A surface made of helices and loops poses a mixed chemical problem. Its hydrophobic side chains need covering, while its charges and exposed backbone need partners to replace the water that a binder pushes aside. Here that surface belonged to a Sel1 repeat family protein from Zarconia navalis LEGE 11467, and the binder was a nanobody. Every structure and binding effect described here was computed, and none was measured in a laboratory.

The target sequence was: MSSILTTAQTAYDNGNYDRALQLLLPLAEAGHAEAQCLVGSIYHLGLGSIEPNEPEAEKWYTFASDRGHGLASNNLAALIGSSDRERAKALCQLAIAQGFRHAPNSF

The nanobody began as: QVQLQESGGGLVQPGGSLRLSCTASESNSDIFKMGWYRQISGKERELVARIFLIRGRTDYSDSVKGRFTITRDNTKNTVYLQMNSLKRGDTAVYYCNAFAFPGEVIYDIWGQGTQVTVSS

Co-folded model of the target and the binder:
Amino acid sequence: MSSILTTAQTAYDNGNYDRALQLLLPLAEAGHAEAQCLVGSIYHLGLGSIEPNEPEAEKWYTFASDRGHGLASNNLAALIGSSDRERAKALCQLAIAQGFRHAPNSF
Amino acid sequence: QVQLQESGGGLVQPGGSLRLSCTASESNSDIFKMGWYRQISGKERELVARIFLIRGRTDYSDSVKGRFTITRDNTKNTVYLQMNSLKRGDTAVYYCNAFAFPGEVIYDIWGQGTQVTVSS
């Protein structure tokens, strides 16, 4: 399990996003918060051959955020900040509580 | 830190045109999406136009389609909003917005805003 996630992370880091998504989706479906956050990022940015899909990104970030993933909470806040400022502020605070150490987004 | 500088606002008569520009301050930022939002007095901030920089997809609100065009200058970290056939209802503060992802962390970045006033 961790070696599959490590392989997927390496593919992601090397820009092989279609390969990364192929490896990440089963892990994300199984509830792995790290995989869920990365899948969210692929849909958020439109990486590899994937068109940007903000509803799909929100879904995966939300799953990861609900599992305590601080980076996913931060990225979810960034995704919705223009449409739901109060929820985005709350998500920035949640990300900090979940161990996210970067400065929060401004909303 | 990335900062956004807007310019090009001002006063214009109905039917007129303005061109807004937005420049990101750092050439090494991983910006993947830029756009314009506006805040009409007494209302929530709303999307006007945005561009996804990886493959160039653009999105426009229904209220500006056919009148406004977003473009980018690939040699500078700059996007432009060409606003044609301006109406009084386009009066608002226009905010540049960008998203950057230096290493998996996504940052939501806003400019200070520029006033556009359409008045006869």

Residues are numbered sequentially along each chain, without an antibody numbering scheme. Each variant was compared with the reference, meaning the best design up to that point. The starting nanobody, the first reference, could not be placed reliably on the target.

## E104D in CDR3

The substitution E104D shortened an acidic side chain, and predicted binding was stronger. A defined complex emerged, with D104 hydrogen-bonded to target Y12 and making a backbone hydrogen bond to target N75, despite the like charge of target D13 nearby. The shorter reach may have suited this spot, though there was no earlier pose to compare. This variant became the reference.

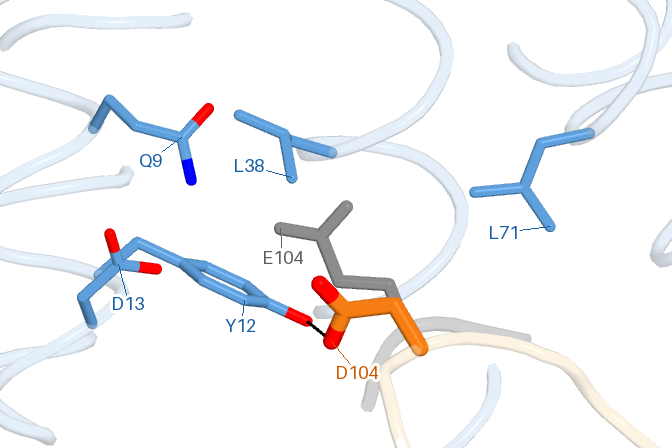
E104D near target Y12, D13 and L71, with the old side chain in gray, the new one in orange and target residues in blue. The close-ups each come from a single predicted structure, whose polar contacts are dashed; only those that persist from model to model count as bonds in the text.

## F32Y in CDR1

With F32Y, predicted affinity fell sharply. F32 had rested against target H44 and L45, and with tyrosine the nanobody had no dependable placement. The added hydroxyl may have lacked room or a polar partner.

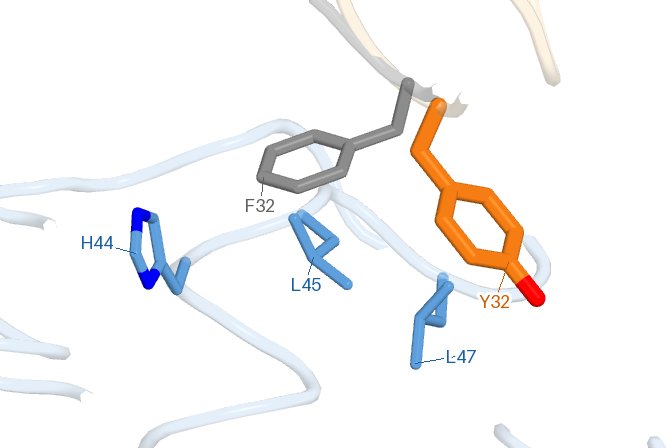
F32Y beside target H44, L45 and L47.

## R50A with V105K

Together, R50A and V105K were predicted to weaken binding greatly. In CDR2, R50 had formed a salt bridge with target E54, while in CDR3, V105 had lain against target L71, F100 and H102. No convincing complex remained. Either losing the bridge or bringing a charge into a largely hydrophobic patch could have been responsible.

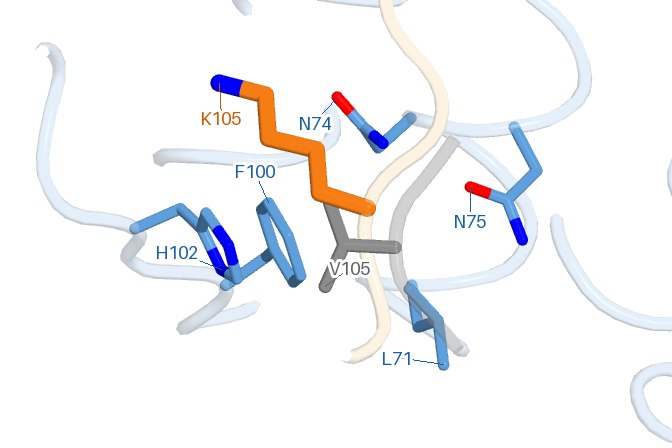
V105K among target L71, F100 and H102.

## D104G in CDR3

D104G left predicted binding about the same. Glycine kept the backbone hydrogen bond to target N75 but lost the bond to target Y12, and contacts from binder F32 to target H44 and binder I54 to target L45 also disappeared. The aspartate side chain therefore seemed dispensable, and its earlier benefit may have come from removing glutamate. The reference kept D104.

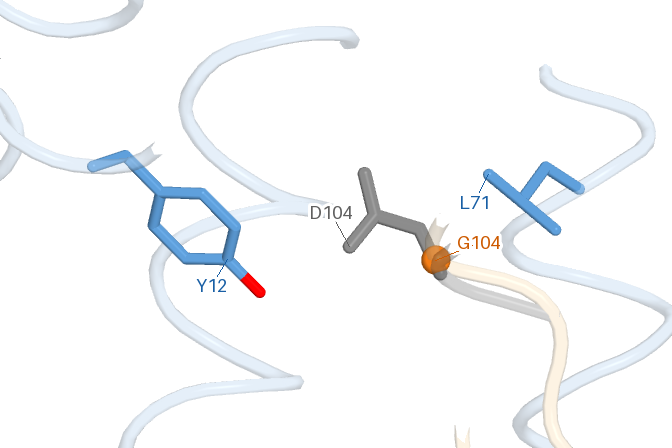
D104G with target Y12 and L71.

## Y107M in CDR3

The predicted effect of Y107M was negative. The tyrosine had leaned on target A103 and hydrogen-bonded to its backbone, whereas the methionine variant could not be positioned with confidence. Methionine offers neither a flat ring nor a hydroxyl, and either might have mattered.

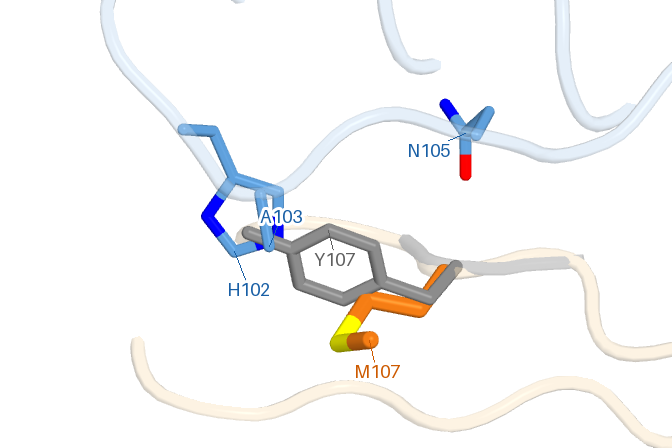
Y107M near target H102, A103 and N105.

## R55K in CDR2

Predicted affinity rose with R55K. Like arginine, lysine donated hydrogen bonds to the backbone of target G46, G48 and I50, although the salt bridge to target E51 was lost. Its compact ammonium group may have fitted this loop's carbonyl oxygens better than a broad guanidinium. K55 was carried forward.

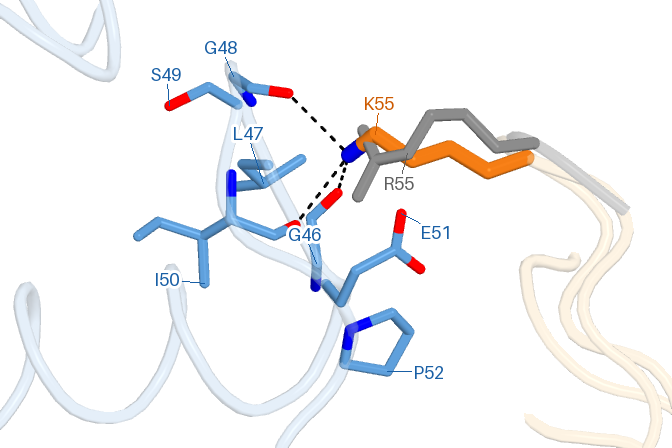
R55K at the target loop from G46 to P52.

## I106S in CDR3

I106S made predicted binding weaker. Serine preserved the backbone hydrogen bonds to target N74 and N75, and still touched N75, but gave up isoleucine's packing against target H44 and A78. A new contact between binder F101 and target H44 apparently could not replace that nonpolar cover.

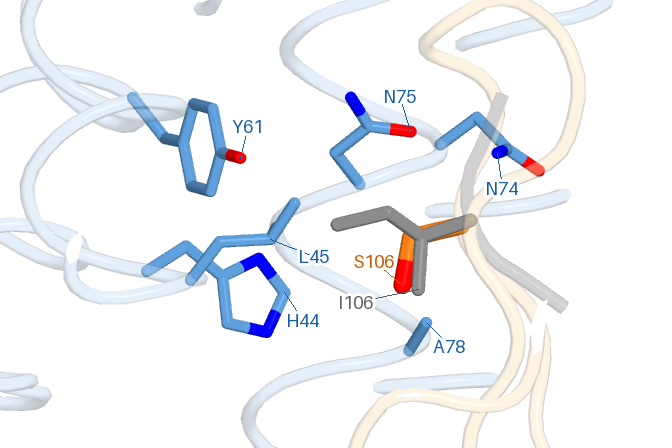
I106S among target H44, N74, N75 and A78.

## F32Y alongside K55

F32Y was tried again on the updated reference, and the predicted effect was strongly negative. Once more, a complex with F32 against target H44 and L45 gave way to an uncertain placement. Lysine at binder position 55 had not made the hydroxyl acceptable.

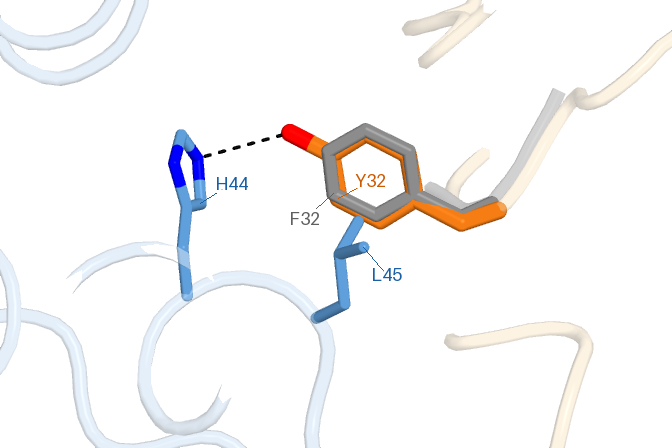
F32Y with target H44 and L45.

## R50L in CDR2

Under R50L, predicted affinity fell steeply. Leucine could not replace the salt bridge to target E54, and no reliable pose was found. Because this substitution came alone, it pointed to the importance of R50, probably for its charge, while leaving the separate effect of V105K unknown.

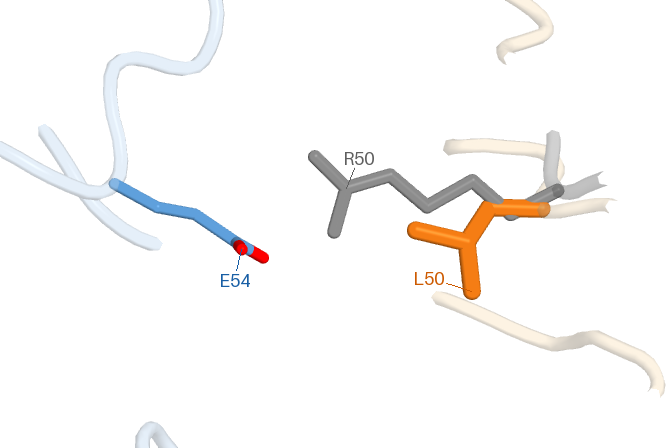
R50L opposite target E54.

## F101L in CDR3

F101L was predicted to weaken binding severely. The phenylalanine had sat against target L45, and with leucine the binding arrangement became uncertain. Both side chains are hydrophobic, so the ring's size or shape was probably what counted.

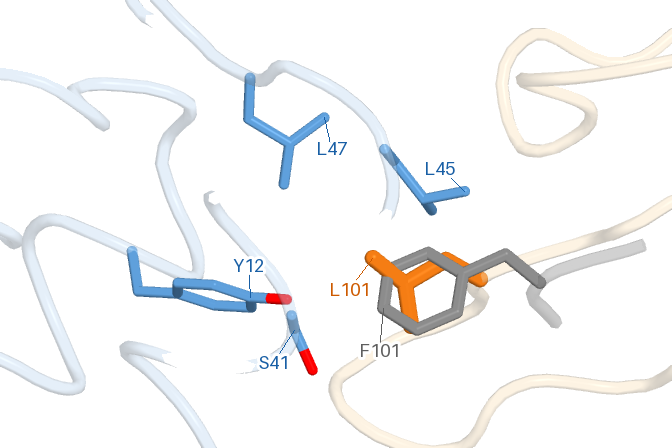
F101L near target Y12, S41, L45 and L47.

## F99L in CDR3

The modelled interface improved with F99L. Phenylalanine had packed against target A78, whereas leucine only grazed target H44 and A78. Elsewhere, binder D108 gained contact with target A78, and binder D104 lost its hydrogen bond to target Y12. These shifts did not clearly explain the gain. L99 joined the reference.

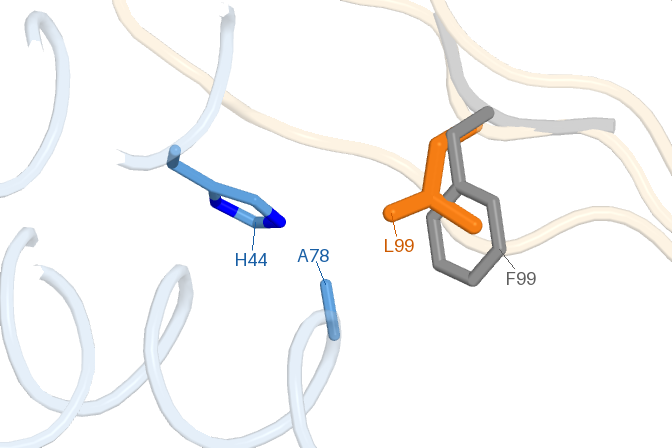
F99L beside target H44 and A78.

## F52L in CDR2

With F52L, the modelled interface deteriorated. The ring had spanned target P52 and E54, but leucine reached only the proline. Other contacts rearranged: among the changes, binder R57 gained a salt bridge to target E51, while framework Y37 lost its hydrogen bond to target S82. The smaller side chain may have let the nanobody settle differently.

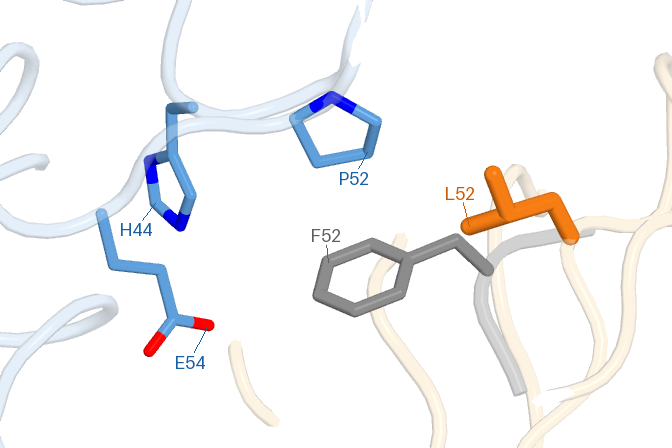
F52L near target H44, P52 and E54.

## F32L in CDR1

Predicted binding was far weaker with F32L. The ring that had covered target H44 and L45 was gone, and the nanobody could no longer be placed reliably. Since tyrosine had also fared badly, this position seemed to need phenylalanine's particular shape.

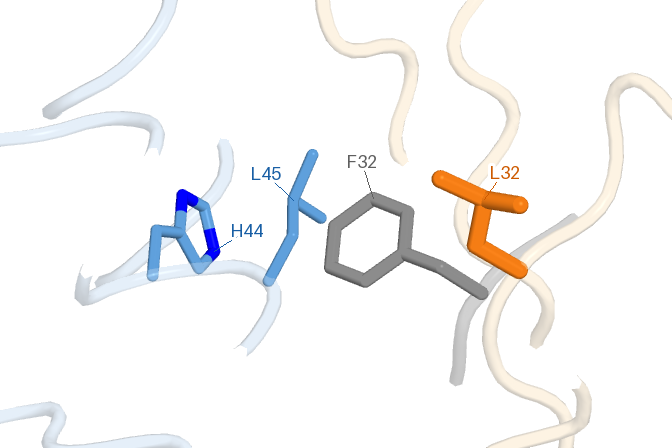
F32L facing target H44 and L45.

## K33R with Y107H

The pair K33R and Y107H had a negative predicted effect. In CDR1, arginine retained lysine's salt bridge to target E54. Binder Y107 by now only brushed target H102, A103 and N105, and histidine brushed N105 alone. The wider interface rearranged as it had with F52L, and neither substitution could be singled out as the cause.

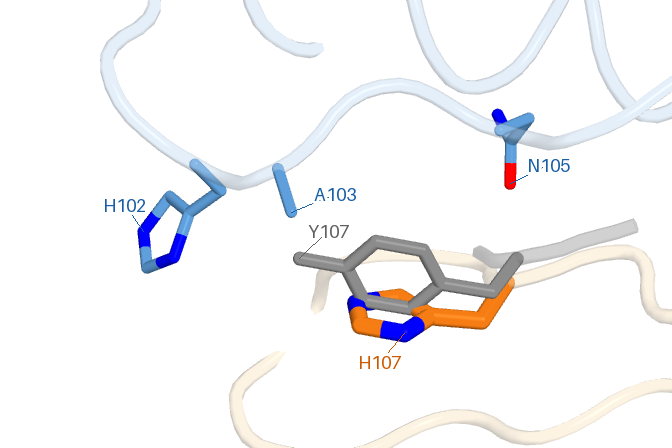
Y107H beside target H102, A103 and N105.

## R57S in CDR2

R57S lowered predicted affinity. Arginine had hydrogen-bonded to the backbone of target P52, while serine made only glancing contact with target E51 and P52. It was probably too short to reach the carbonyl.

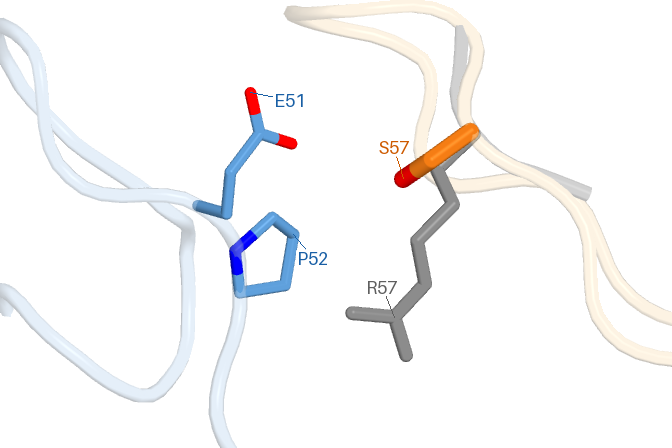
R57S near target E51 and P52.

## F52I in CDR2

The modelled interface deteriorated greatly with F52I. Where phenylalanine had covered target P52 and E54, isoleucine scarcely reached P52. Despite some new contacts elsewhere, binder F32, Y37 and I54 lost their links to target H44, S82 and L45, respectively. Branching close to the backbone may have made isoleucine an even poorer stand-in for the ring than leucine.

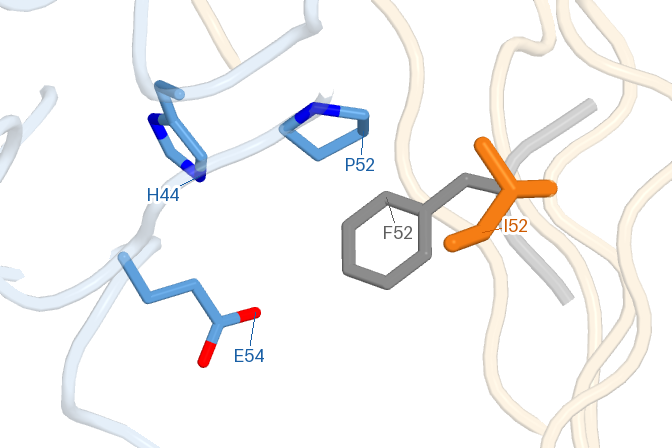
F52I with target H44, P52 and E54.

## V105T with I106V

In combination, V105T and I106V were predicted to strengthen binding. T105 stayed against target L71 and F100 but left target H102. V106 kept the packing against target H44, N75 and A78 and the backbone bonds to target N74 and N75, losing the one to target N105.

Target F107 also changed partners, from binder D108 to binder V2, A100 and P102. That repacking may have helped, but neither substitution could be credited alone. Both entered the reference.

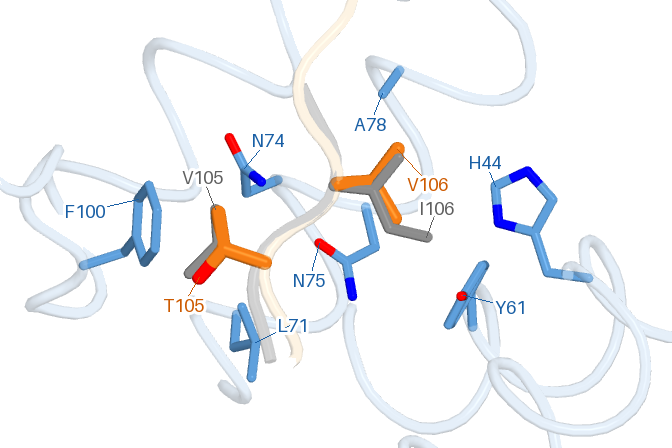
V105T and I106V among target H44, L71, N75, A78 and F100.

## D108N in CDR3

The predicted effect of D108N was positive. Asparagine kept aspartate's contact with target A78, added a hydrogen bond to that residue's backbone, and made a backbone bond to target N105, as binder V106 now did too. It also took over target F107 from binder V2, A100 and P102. An amide can donate a hydrogen bond to a carbonyl where a carboxylate cannot, which plausibly explained the gain. N108 was retained.

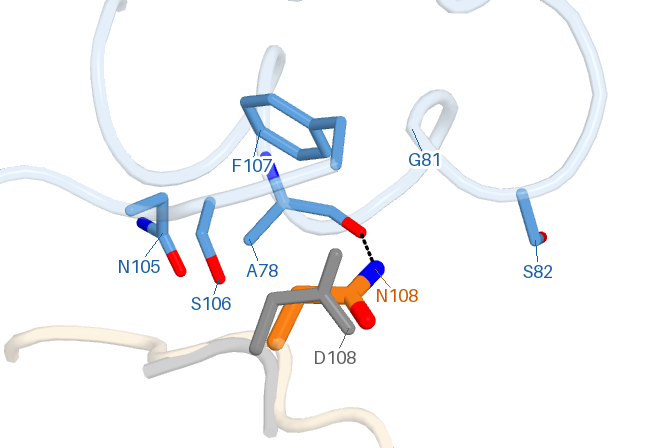
D108N near target A78, N105 and F107.

## F101L in the altered CDR3

When F101L was repeated in the altered loop, predicted binding was much weaker. This time a pose survived, with leucine touching target L45 but lacking phenylalanine's contact with target S41. Neighbouring contacts shifted, and the hydrogen bond from binder D104 to target Y12, which had returned, was lost. The ring appeared to matter in both settings.

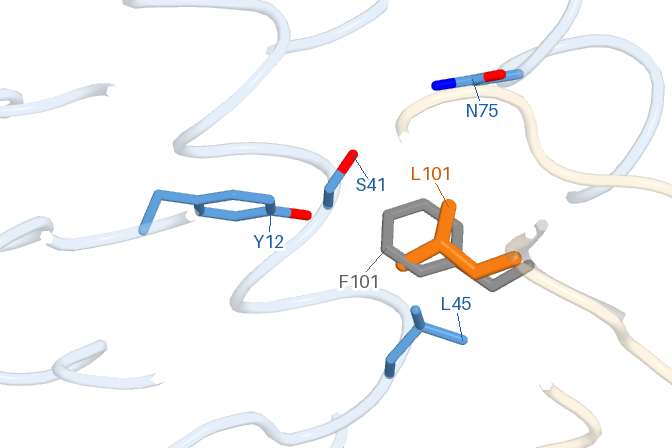
F101L among target Y12, S41, L45 and N75.

## What the predictions favored

The best design overall carried R55K, F99L, E104D, V105T, I106V and D108N. Its predicted binding was far stronger than that of the starting nanobody, and its interface was modelled with confidence.

Its sequence was: QVQLQESGGGLVQPGGSLRLSCTASESNSDIFKMGWYRQISGKERELVARIFLIKGRTDYSDSVKGRFTITRDNTKNTVYLQMNSLKRGDTAVYYCNALAFPGDTVYNIWGQGTQVTVSS

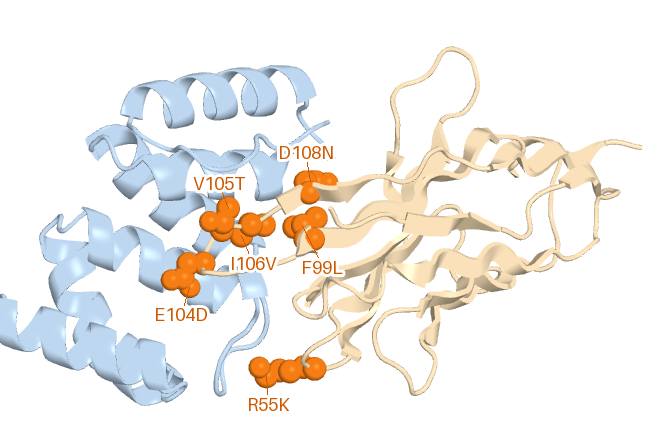
The final complex, with the target in pale blue, the binder in pale orange and side chains that differ from the start as orange spheres.

The predictions favored phenylalanine at binder positions 32 and 101, around target L45, and at 52, against target P52 and E54. Leucine was a poor replacement at each, as were tyrosine at 32 and isoleucine at 52. Binder position 99 differed, preferring leucine to the ring.

They also favored long, positively charged side chains facing the target's loop and its acidic neighbour: R50 for target E54, lysine at 55 for the loop carbonyls, and R57 for the backbone of target P52. Binder K33 also paired with target E54, though it was never changed alone.

Along CDR3, the preferred design combined backbone hydrogen bonds with compact side chains: aspartate or glycine over glutamate at 104, threonine and valine together at 105 and 106, and asparagine over aspartate at 108, with tyrosine retained at 107. Serine at 106 and methionine at 107 were disfavored. Above all, the predictions argued against replacing the binder's key phenylalanines or removing the charge of R50.